The target is a sulfur relay protein of the TusE/DsrC/DsvC family from Gammaproteobacteria.

Target sequence: MMTQTTSGKMQTNPYAIYNLAVCVDGREILTDQEGYIQDMDDWSEGFSKALAEREGLQLNEEHWEVIRYIRHYHEEHRVQAPVRDMIRHFSKAWGKERGNNRYLHEIFPKGGPQKQGNRLAGIRKTKGEH

Starting nanobody, numbered sequentially along the chain: QVQLQESGGGLEQPGGSLRLSCATSGVSIRLLDMGWYRQAPGKQRELVATFDFSGDTKYADFVEGRFTISRDNAKNTVYLQMNGLRPEDTAVYYCHARTFLGSGSRAKNYWGQGTQVTVSS

This is the structural model for those sequences.
């Protein structure tokens, strides 16, 4: 058995723990099976774009504003941004018609801003995040 | 890459006014934390004004209501309106940007080359 988990490769060892990867500019960036980055120092905007493409999402300016928010929050607090804080922030920034839970889930359809947003922002999965 | 270009410094009289501009390229200022710092000869660089994480303005105590930070997203430019200038405001004023995008796990800081403000006594 001689396989490693990489983007686009098959793993044939039934006892191995699979790590997926996202290929960014010829480099493999390791993730877990859900797409959460393993090493936050490996993150780049290219990672976000490649992961979003795999998840069927085209990133626009609003997505980047949320990704920026999540990364800023994590640097300041060393924990994932609570959705309540995101809603408060984006209600002020975008108005209540877009700064709400429904709209945030609409633009992040694969698990909302807490899951899809944190994956795209390159924030590691925390214990208890499912 | 983020590039910052300050302008608007110069020589002014006490009580006078100047408007500093920081033209920003490479990224939308909507995605940056931006502010102004200054450094007088022989002193450490110090914060003058900034937009905080929530987008609200913060000012150093010595500003005493005389300076106003603002931005124009359409022009991708941040401003510092300086009124009631005093000789102790003489310094090089630097535009600062902090980005949480780009790459890596940590924010990156960018500085302009500075613009000289001189207030004669």
């Amino acid at each position: 058995m001689m396989t490693q988990t990489t983007s686009g490769k098959m793993q044939t060892n039934p006892y191995a723990i699979y790590n997926l990867a996202v290929c960014v500019d010829g480099r493999e960036i390791l993730t877990d099976q859900e797409g959460y980055i393993q090493d936050m120092d490996d993150w780049s905007e290219g990672f976000s774009k490649a992961l979003a493409e795999r998840e069927g999402l085209q990133l626009n300016e609003e997505h980047w504003e949320v990704i920026r928010y999540i990364r800023h929050y994590h640097e300041e607090h060393r924990v994932q941004a609570p959705v309540r804080d995101m809603i408060r922030h984006f209600s002020k920034a975008w108005g209540k018609e877009r700064g709400n839970n429904r709209y945030l889930h609409e633009i992040f359809p694969k698990g909302g801003p807490q899951k899809q947003g944190n994956r795209l922002a390159g924030i590691r999965k925390t214990k208890g995040e499912h | 890459q983020v590039q910052l270009q300050e302008s608007g410094g110069g020589l002014e009289q006490p009580g006078g006014s100047l408007r500093l501009s920081c033209a920003t390229s490479g990224v939308s200022i909507r995605l940056l934390d931006m502010g102004w710092y200054r450094q007088a000869p022989g002193k450490q660089r110090e914060l003058v004004a900034t937009f905080d994480f929530s987008g609200d303005t913060k000012y150093a105590d010595f500003v005493e209501g005389r300076f106003t930070i603002s931005r124009d997203n359409a022009k991708n430019t941040v401003y510092l309106q300086m009124n009631g200038l005093r000789p102790e405001d003489t310094a090089v004023y630097y535009c600062h940007a902090r980005t949480f995008l780009g790459s890596g796990s940590r924010a990156k800081n960018y500085w302009g080359q500075g613009t000289q403000v001189t207030v004669s006594s």

None of these binders was made or tested, and all structures and binding effects are computed predictions.

## Design 1: D33L and S105Q

Together, D33L in CDR1 and S105Q in CDR3 were predicted to be very harmful. In the starting nanobody, Asp33 formed a salt bridge with target Arg68, while Ser105 lay against target Met40 and Asp41 and hydrogen-bonded to the latter. The variant could not be placed reliably on the target. Leucine cannot pair with arginine's charge, but neither mutation was tested alone.

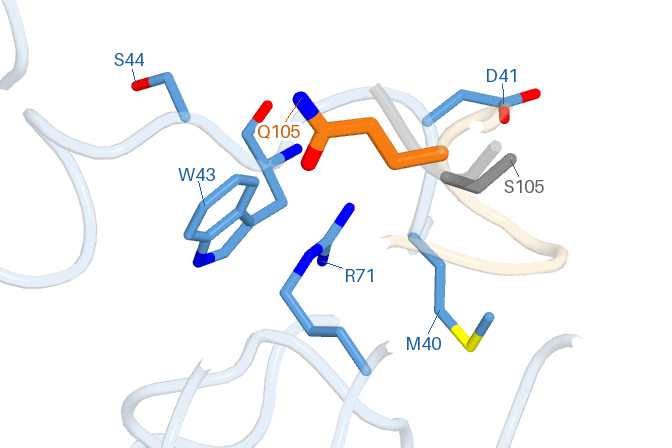
S105Q overlaid on the earlier pose near target Met40 and Asp41, with the old side chain gray, the new one orange and target residues blue. These views use one predicted model apiece and draw its polar contacts as dashes; the text follows the consensus of the predictions, so the two can differ.

## Design 2: R98K and A107G

The CDR3 mutations R98K and A107G were predicted to be harmless, with no real gain. Arg98 had only grazed target His72 and Glu76, whereas Lys98 formed a salt bridge with target Glu75. Gly107 kept alanine's backbone hydrogen bond to Glu75. The added charge pair brought no evident benefit, and the starting nanobody remained the best design so far.

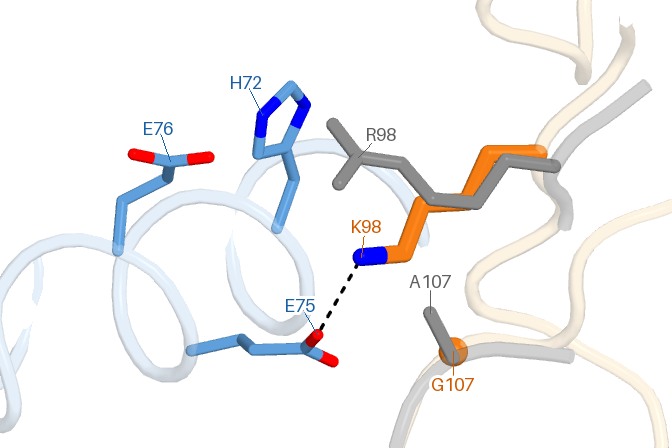
R98K and A107G beside target His72, Glu75 and Glu76.

## Design 3: A107G

On its own, A107G was also predicted to be harmless, and it was not carried forward. The hydrogen bond to target Glu75 persisted, as expected for a backbone contact that needs no methyl group. The nanobody's Arg98 also formed a salt bridge with Glu75, so that pairing did not require lysine.

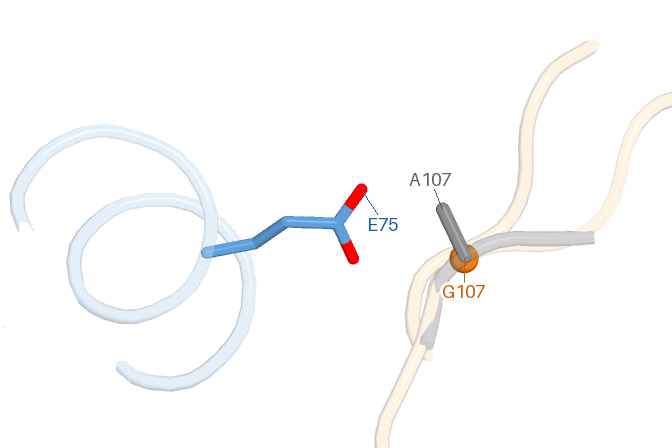
A107G next to target Glu75.

## Design 4: L31Q and S103L

A very harmful effect was predicted for L31Q in CDR1 combined with S103L in CDR3. Leu31 had rested against Trp64, Glu65 and Arg68 on a target helix, with a backbone hydrogen bond to Arg68, and Ser103 had touched target Ser44. No dependable binding pose emerged. Polar glutamine may have suited the helix surface poorly, or leucine may have crowded Ser44.

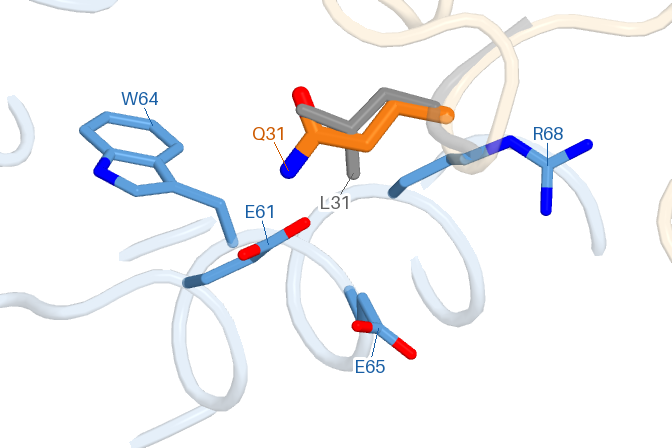
L31Q overlaid on the earlier pose near target Glu61, Trp64, Glu65 and Arg68.

## Design 5: G102I

G102I in CDR3 was predicted to be very harmful. Gly102 had hydrogen-bonded through its backbone to target Glu45, including a main-chain to main-chain bond, but with isoleucine the complex became uncertain. Glycine permits close approach and backbone angles that a branched residue resists, and this loop probably depended on one or both.

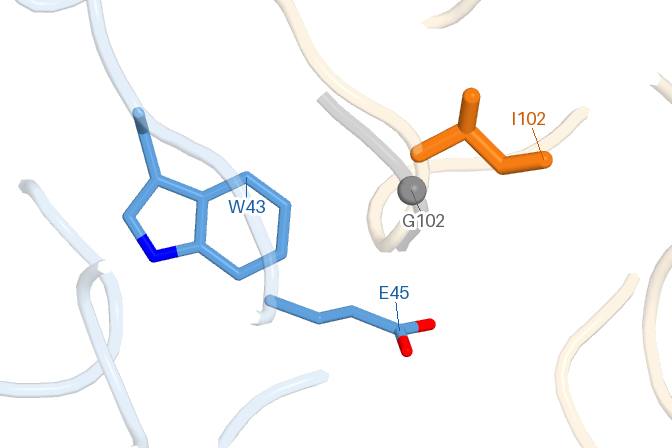
G102I beside target Trp43 and Glu45.

## Design 6: S105R

The prediction for S105R in CDR3 was neutral. Arg105 still lay against target Met40 and Asp41, and a salt bridge to Asp41 replaced serine's hydrogen bond. It also came close to target Arg78, where repulsion may have offset the gain. The position thus tolerated a long side chain, but the mutation was not kept.

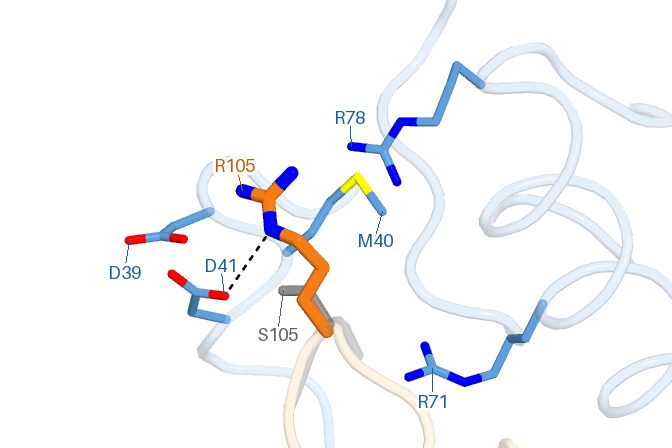
S105R among target Met40, Asp41, Arg71 and Arg78.

## Design 7: T99D

T99D in CDR3 was predicted to be helpful, and this became the best design so far. Thr99 had made no stable contact with the target, whereas Asp99 formed a salt bridge with target Arg68. The nanobody's Asp33 lost its own bridge to that arginine, and Leu31 lost both its backbone bond to Arg68 and its packing against target Trp64.

Nanobody Arg98 meanwhile paired with target Glu75, and nanobody Asp52 came near the like-charged target Glu76. The Arg98 pairing had already appeared without benefit, so a plausible explanation is that position 99 presented a carboxylate to Arg68 better than position 33 did.

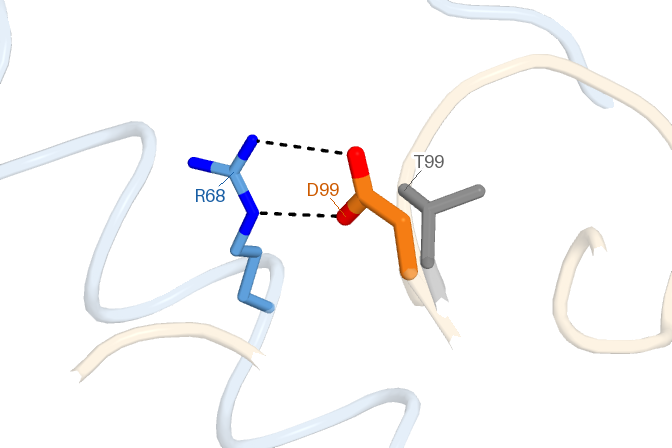
T99D beside target Arg68.

## Design 8: M34V

Added to the T99D background, M34V in CDR1 was predicted to be harmless but no improvement. Neither methionine nor valine made lasting contact with the target, consistent with a position that usually faces the nanobody core. Nanobody Asp52 was no longer close to target Glu76, to no apparent advantage. Met34 was retained.

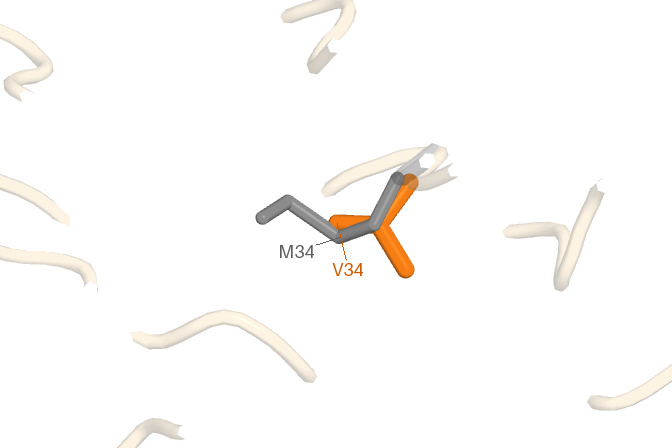
M34V, with no target residue near enough to be drawn.

## Design 9: L101V and G104A

Combining L101V and G104A in CDR3 was predicted to be very harmful. In the best design so far, Leu101 nestled against target Glu45, Trp64 and Arg68, and the Gly104 backbone hydrogen-bonded to target Arg71 and the main chain of Trp43. The variant had no reliable pose. Valine's shorter reach or alanine's added methyl could each have disturbed the fit.

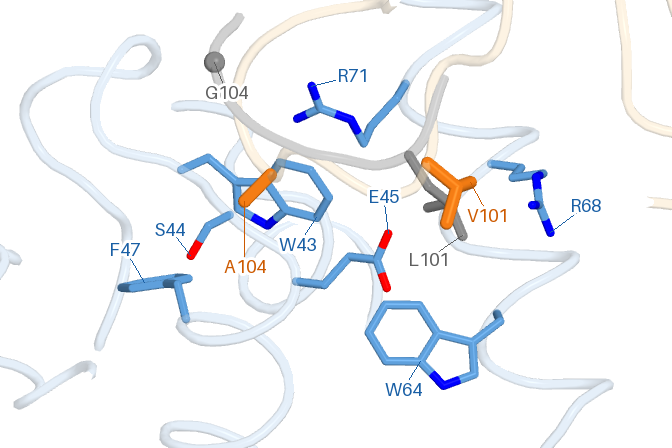
L101V and G104A overlaid on the earlier pose near target Trp43, Glu45, Trp64, Arg68 and Arg71.

## Design 10: L101Y and R106K

L101Y with R106K, both in CDR3, was likewise predicted to be very harmful. The binding mode became uncertain, leaving no new contacts to interpret. Lysine preserved the positive charge that Arg106 had held near target Arg78, whereas tyrosine put a large ring in leucine's site by target Trp64. Tyrosine was the likelier cause, though it was not isolated.

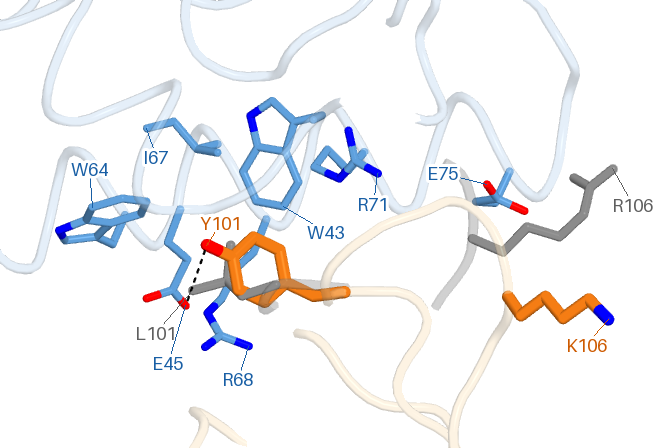
L101Y and R106K with target Trp43, Glu45, Trp64, Arg68 and Glu75.

## Design 11: F100W

For F100W in CDR3, the predicted effect was very harmful. Phe100 had lain across Arg71, His72 and Glu75 on the target helix. Trp100 kept the backbone hydrogen bond to Arg71 but packed only against His72 and Glu75.

Nanobody Leu101 gained contact with target Trp43 and Ile67, and Ser105 gained a main-chain bond with target Met40. However, nanobody Gly102 lost its main-chain bond with target Glu45, and Asp33 lost a hydrogen bond to target His72. The larger ring seems to have shifted the loop into a poorer fit.

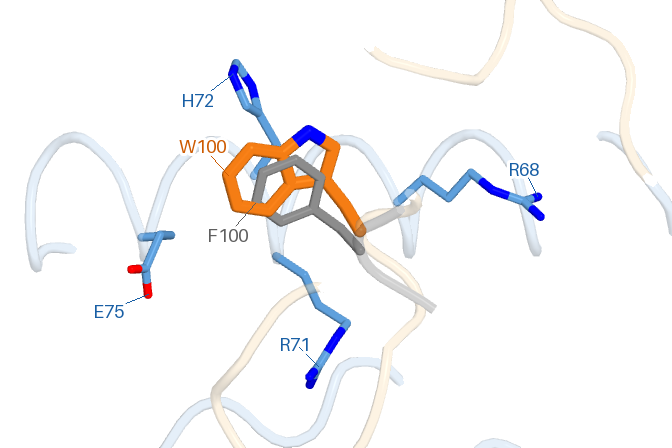
F100W against target Arg68, Arg71, His72 and Glu75.

## Design 12: F100W and L101F

Pairing F100W with L101F was predicted to be very harmful too. Both mutations enlarged CDR3 side chains that had packed along the target helix between Trp64 and Glu75, and no trustworthy pose resulted. Since tryptophan was already unfavorable alone, the separate effect of Phe101 remained unknown.

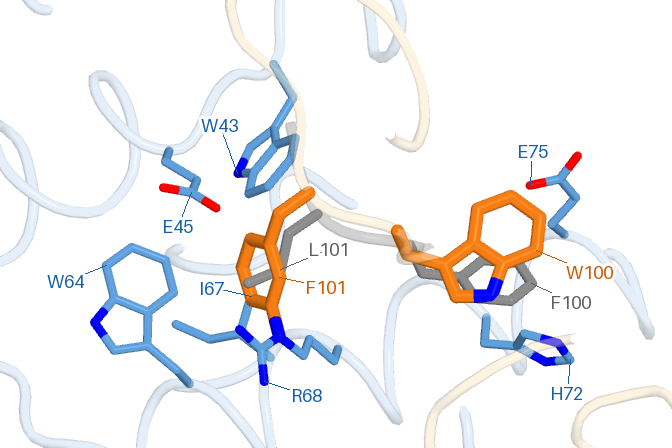
F100W and L101F near target Trp64, Arg68, His72 and Glu75.

## Design 13: S54A and G102Y

S54A in CDR2 and G102Y in CDR3 were jointly predicted to be very harmful. Ser54 had only brushed target His89, while Gly102 had supplied backbone bonds to target Glu45. The complex could not be modelled with confidence. The earlier result with isoleucine pointed to the loss of glycine as the more probable cause.

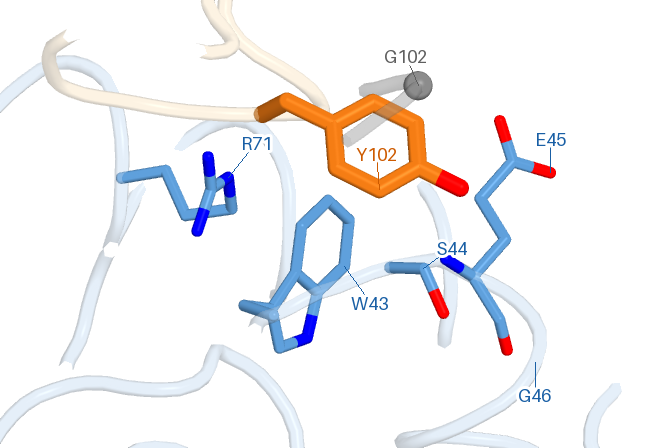
G102Y overlaid on the earlier pose near target Trp43, Ser44 and Glu45.

## Design 14: G102H

Histidine at the same CDR3 position, G102H, was predicted to be very harmful. His102 lacked glycine's backbone bonds to target Glu45 and made only glancing contact with target Trp43 and Arg71. Nanobody Ser103 also left target Ser44, although Leu101 gained packing against Trp43. Branched, aromatic and polar replacements had all fared badly, suggesting that the loop could not readily accommodate a side chain here.

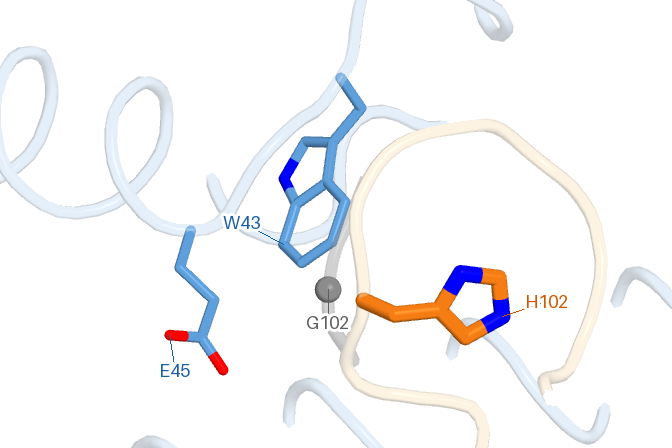
G102H beside target Trp43 and Glu45.

## Design 15: L101D

The CDR3 mutation L101D was predicted to be very harmful. Leucine's packing against target Glu45, Trp64 and Arg68 gave way to an uncertain pose. Although Arg68 offered a positive charge, aspartate would remove nonpolar surface from beside Trp64 and bring a negative charge near Glu45, both probably costly.

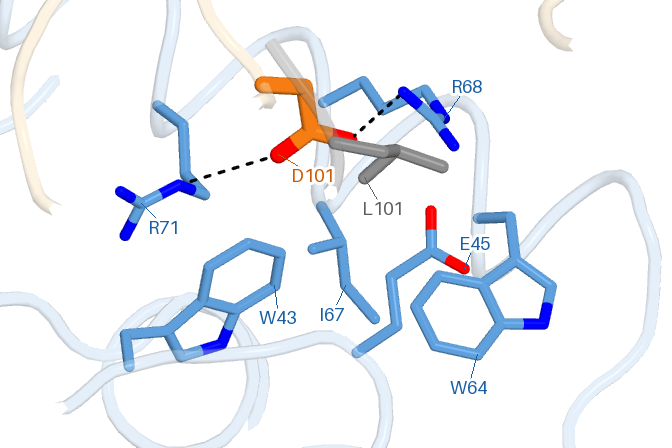
L101D among target Trp43, Glu45, Trp64 and Arg68.

## Design 16: L101M

Even the conservative L101M was predicted to be very harmful. Met101 kept leucine's contacts with target Glu45, Trp64 and Arg68 and also reached Trp43 and Ile67, so the contacts did not explain the result. Taken with the other variants at this position, it suggested that leucine's particular shape mattered as well as its hydrophobicity.

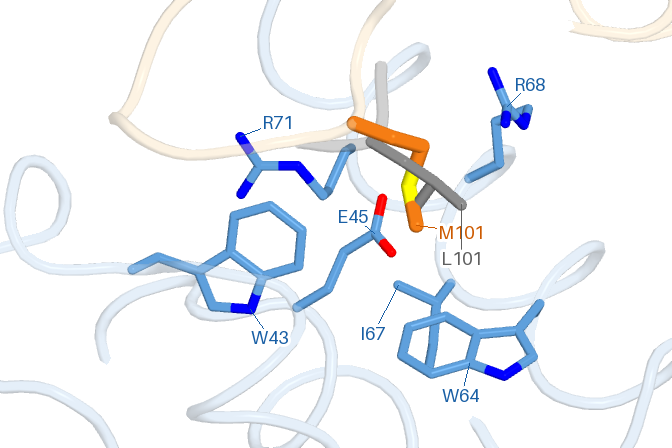
L101M among target Trp43, Glu45, Trp64, Ile67 and Arg68.

## Design 17: D52S and G104L

A very harmful outcome was predicted for D52S in CDR2 with G104L in CDR3. Ser52 removed a negative charge near target Glu76 and made no stable contact. Leu104 lost glycine's backbone bonds to target Trp43 and Arg71, and only skimmed target Arg27, Asp41, Trp43 and Ser44.

Nanobody Ser103 lost contact with Ser44, and Ser105 lost its packing against target Met40 and its bond to Asp41. These losses clustered around position 104, implicating leucine's bulk, although the two mutations were not separated.

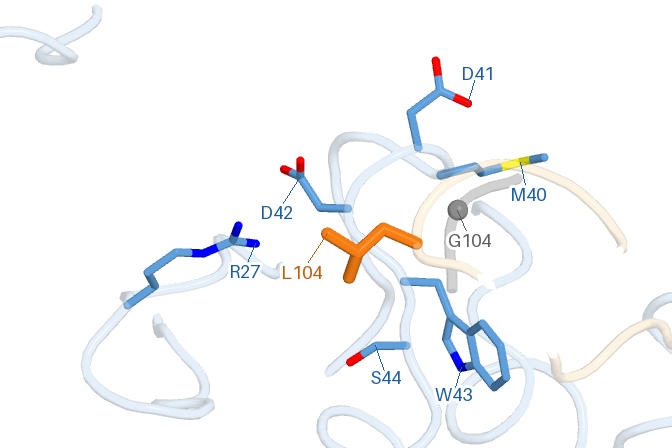
G104L near target Arg27, Asp41, Trp43 and Ser44.

## Design 18: F53L and S54A

The CDR2 mutations F53L and S54A were together predicted to be helpful, and both were kept. Phe53 had packed against target Tyr69, His72 and His89, and Leu53 retained Tyr69 and His72. Ala54 lightly touched His72 and His89, where serine had brushed only His89.

Nanobody Lys58 gained a salt bridge with target Glu76, while Asp33 lost its hydrogen bond to His72. The smaller side chains may have let CDR2 settle more favorably against the helix, but neither mutation could be credited alone.

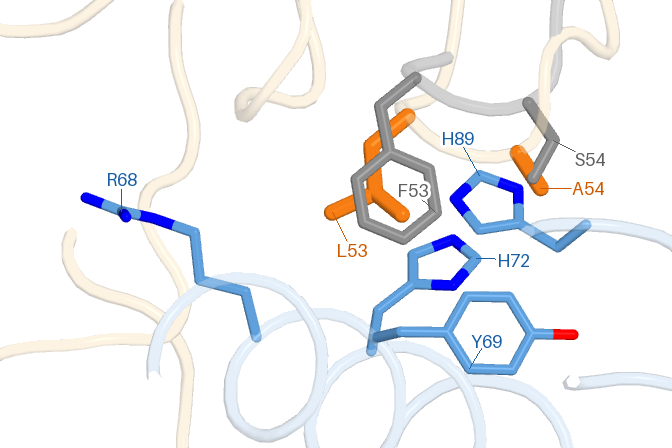
F53L and S54A beside target Arg68, Tyr69, His72 and His89.

## Final design and target preferences

Design 18 was the best overall, carrying F53L, S54A and T99D. It had a confidently modelled interface and was predicted to be a large improvement on the starting nanobody.

Final sequence: QVQLQESGGGLEQPGGSLRLSCATSGVSIRLLDMGWYRQAPGKQRELVATFDLAGDTKYADFVEGRFTISRDNAKNTVYLQMNGLRPEDTAVYYCHARDFLGSGSRAKNYWGQGTQVTVSS

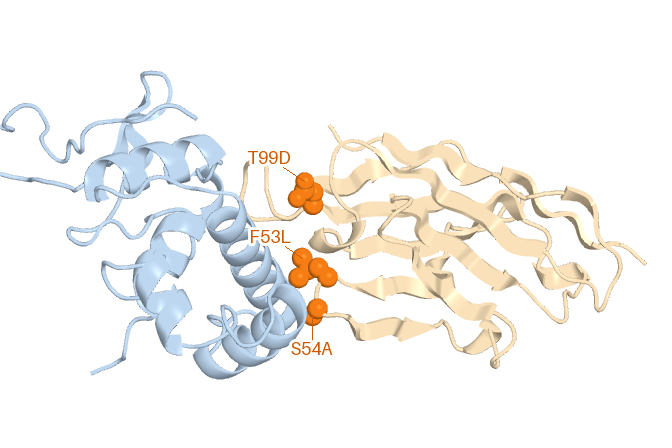
The final complex, with the target pale blue, the nanobody pale orange and the side chains that differ from the start as orange spheres.

The predictions favored a closely fitted CDR3, with nanobody Phe100 across target Arg71, His72 and Glu75, and Leu101 against target Glu45, Trp64 and Arg68. Glycines at 102 and 104 were favored, with their backbones bonding to target Glu45, Trp43 and Arg71. On the flanks, nanobody Leu31 lay against target Glu65 and Arg68, and Leu53, accompanied by Ala54, against target Tyr69 and His72.

Among charged residues, the clearest predicted preference was for aspartate at nanobody position 99, facing target Arg68. Nanobody Arg30, Lys58 and Arg98 complemented target Glu65, Glu76 and Glu75, respectively, although an added salt bridge did not always help. Positions 34, 105 and 107 tolerated valine, arginine and glycine, respectively.

The predictions argued against enlarging Phe100, replacing Leu101 even with another nonpolar residue, or adding a side chain at 102 and probably 104. In this loop, they favored preserving shape and backbone hydrogen bonds over reaching more of the target.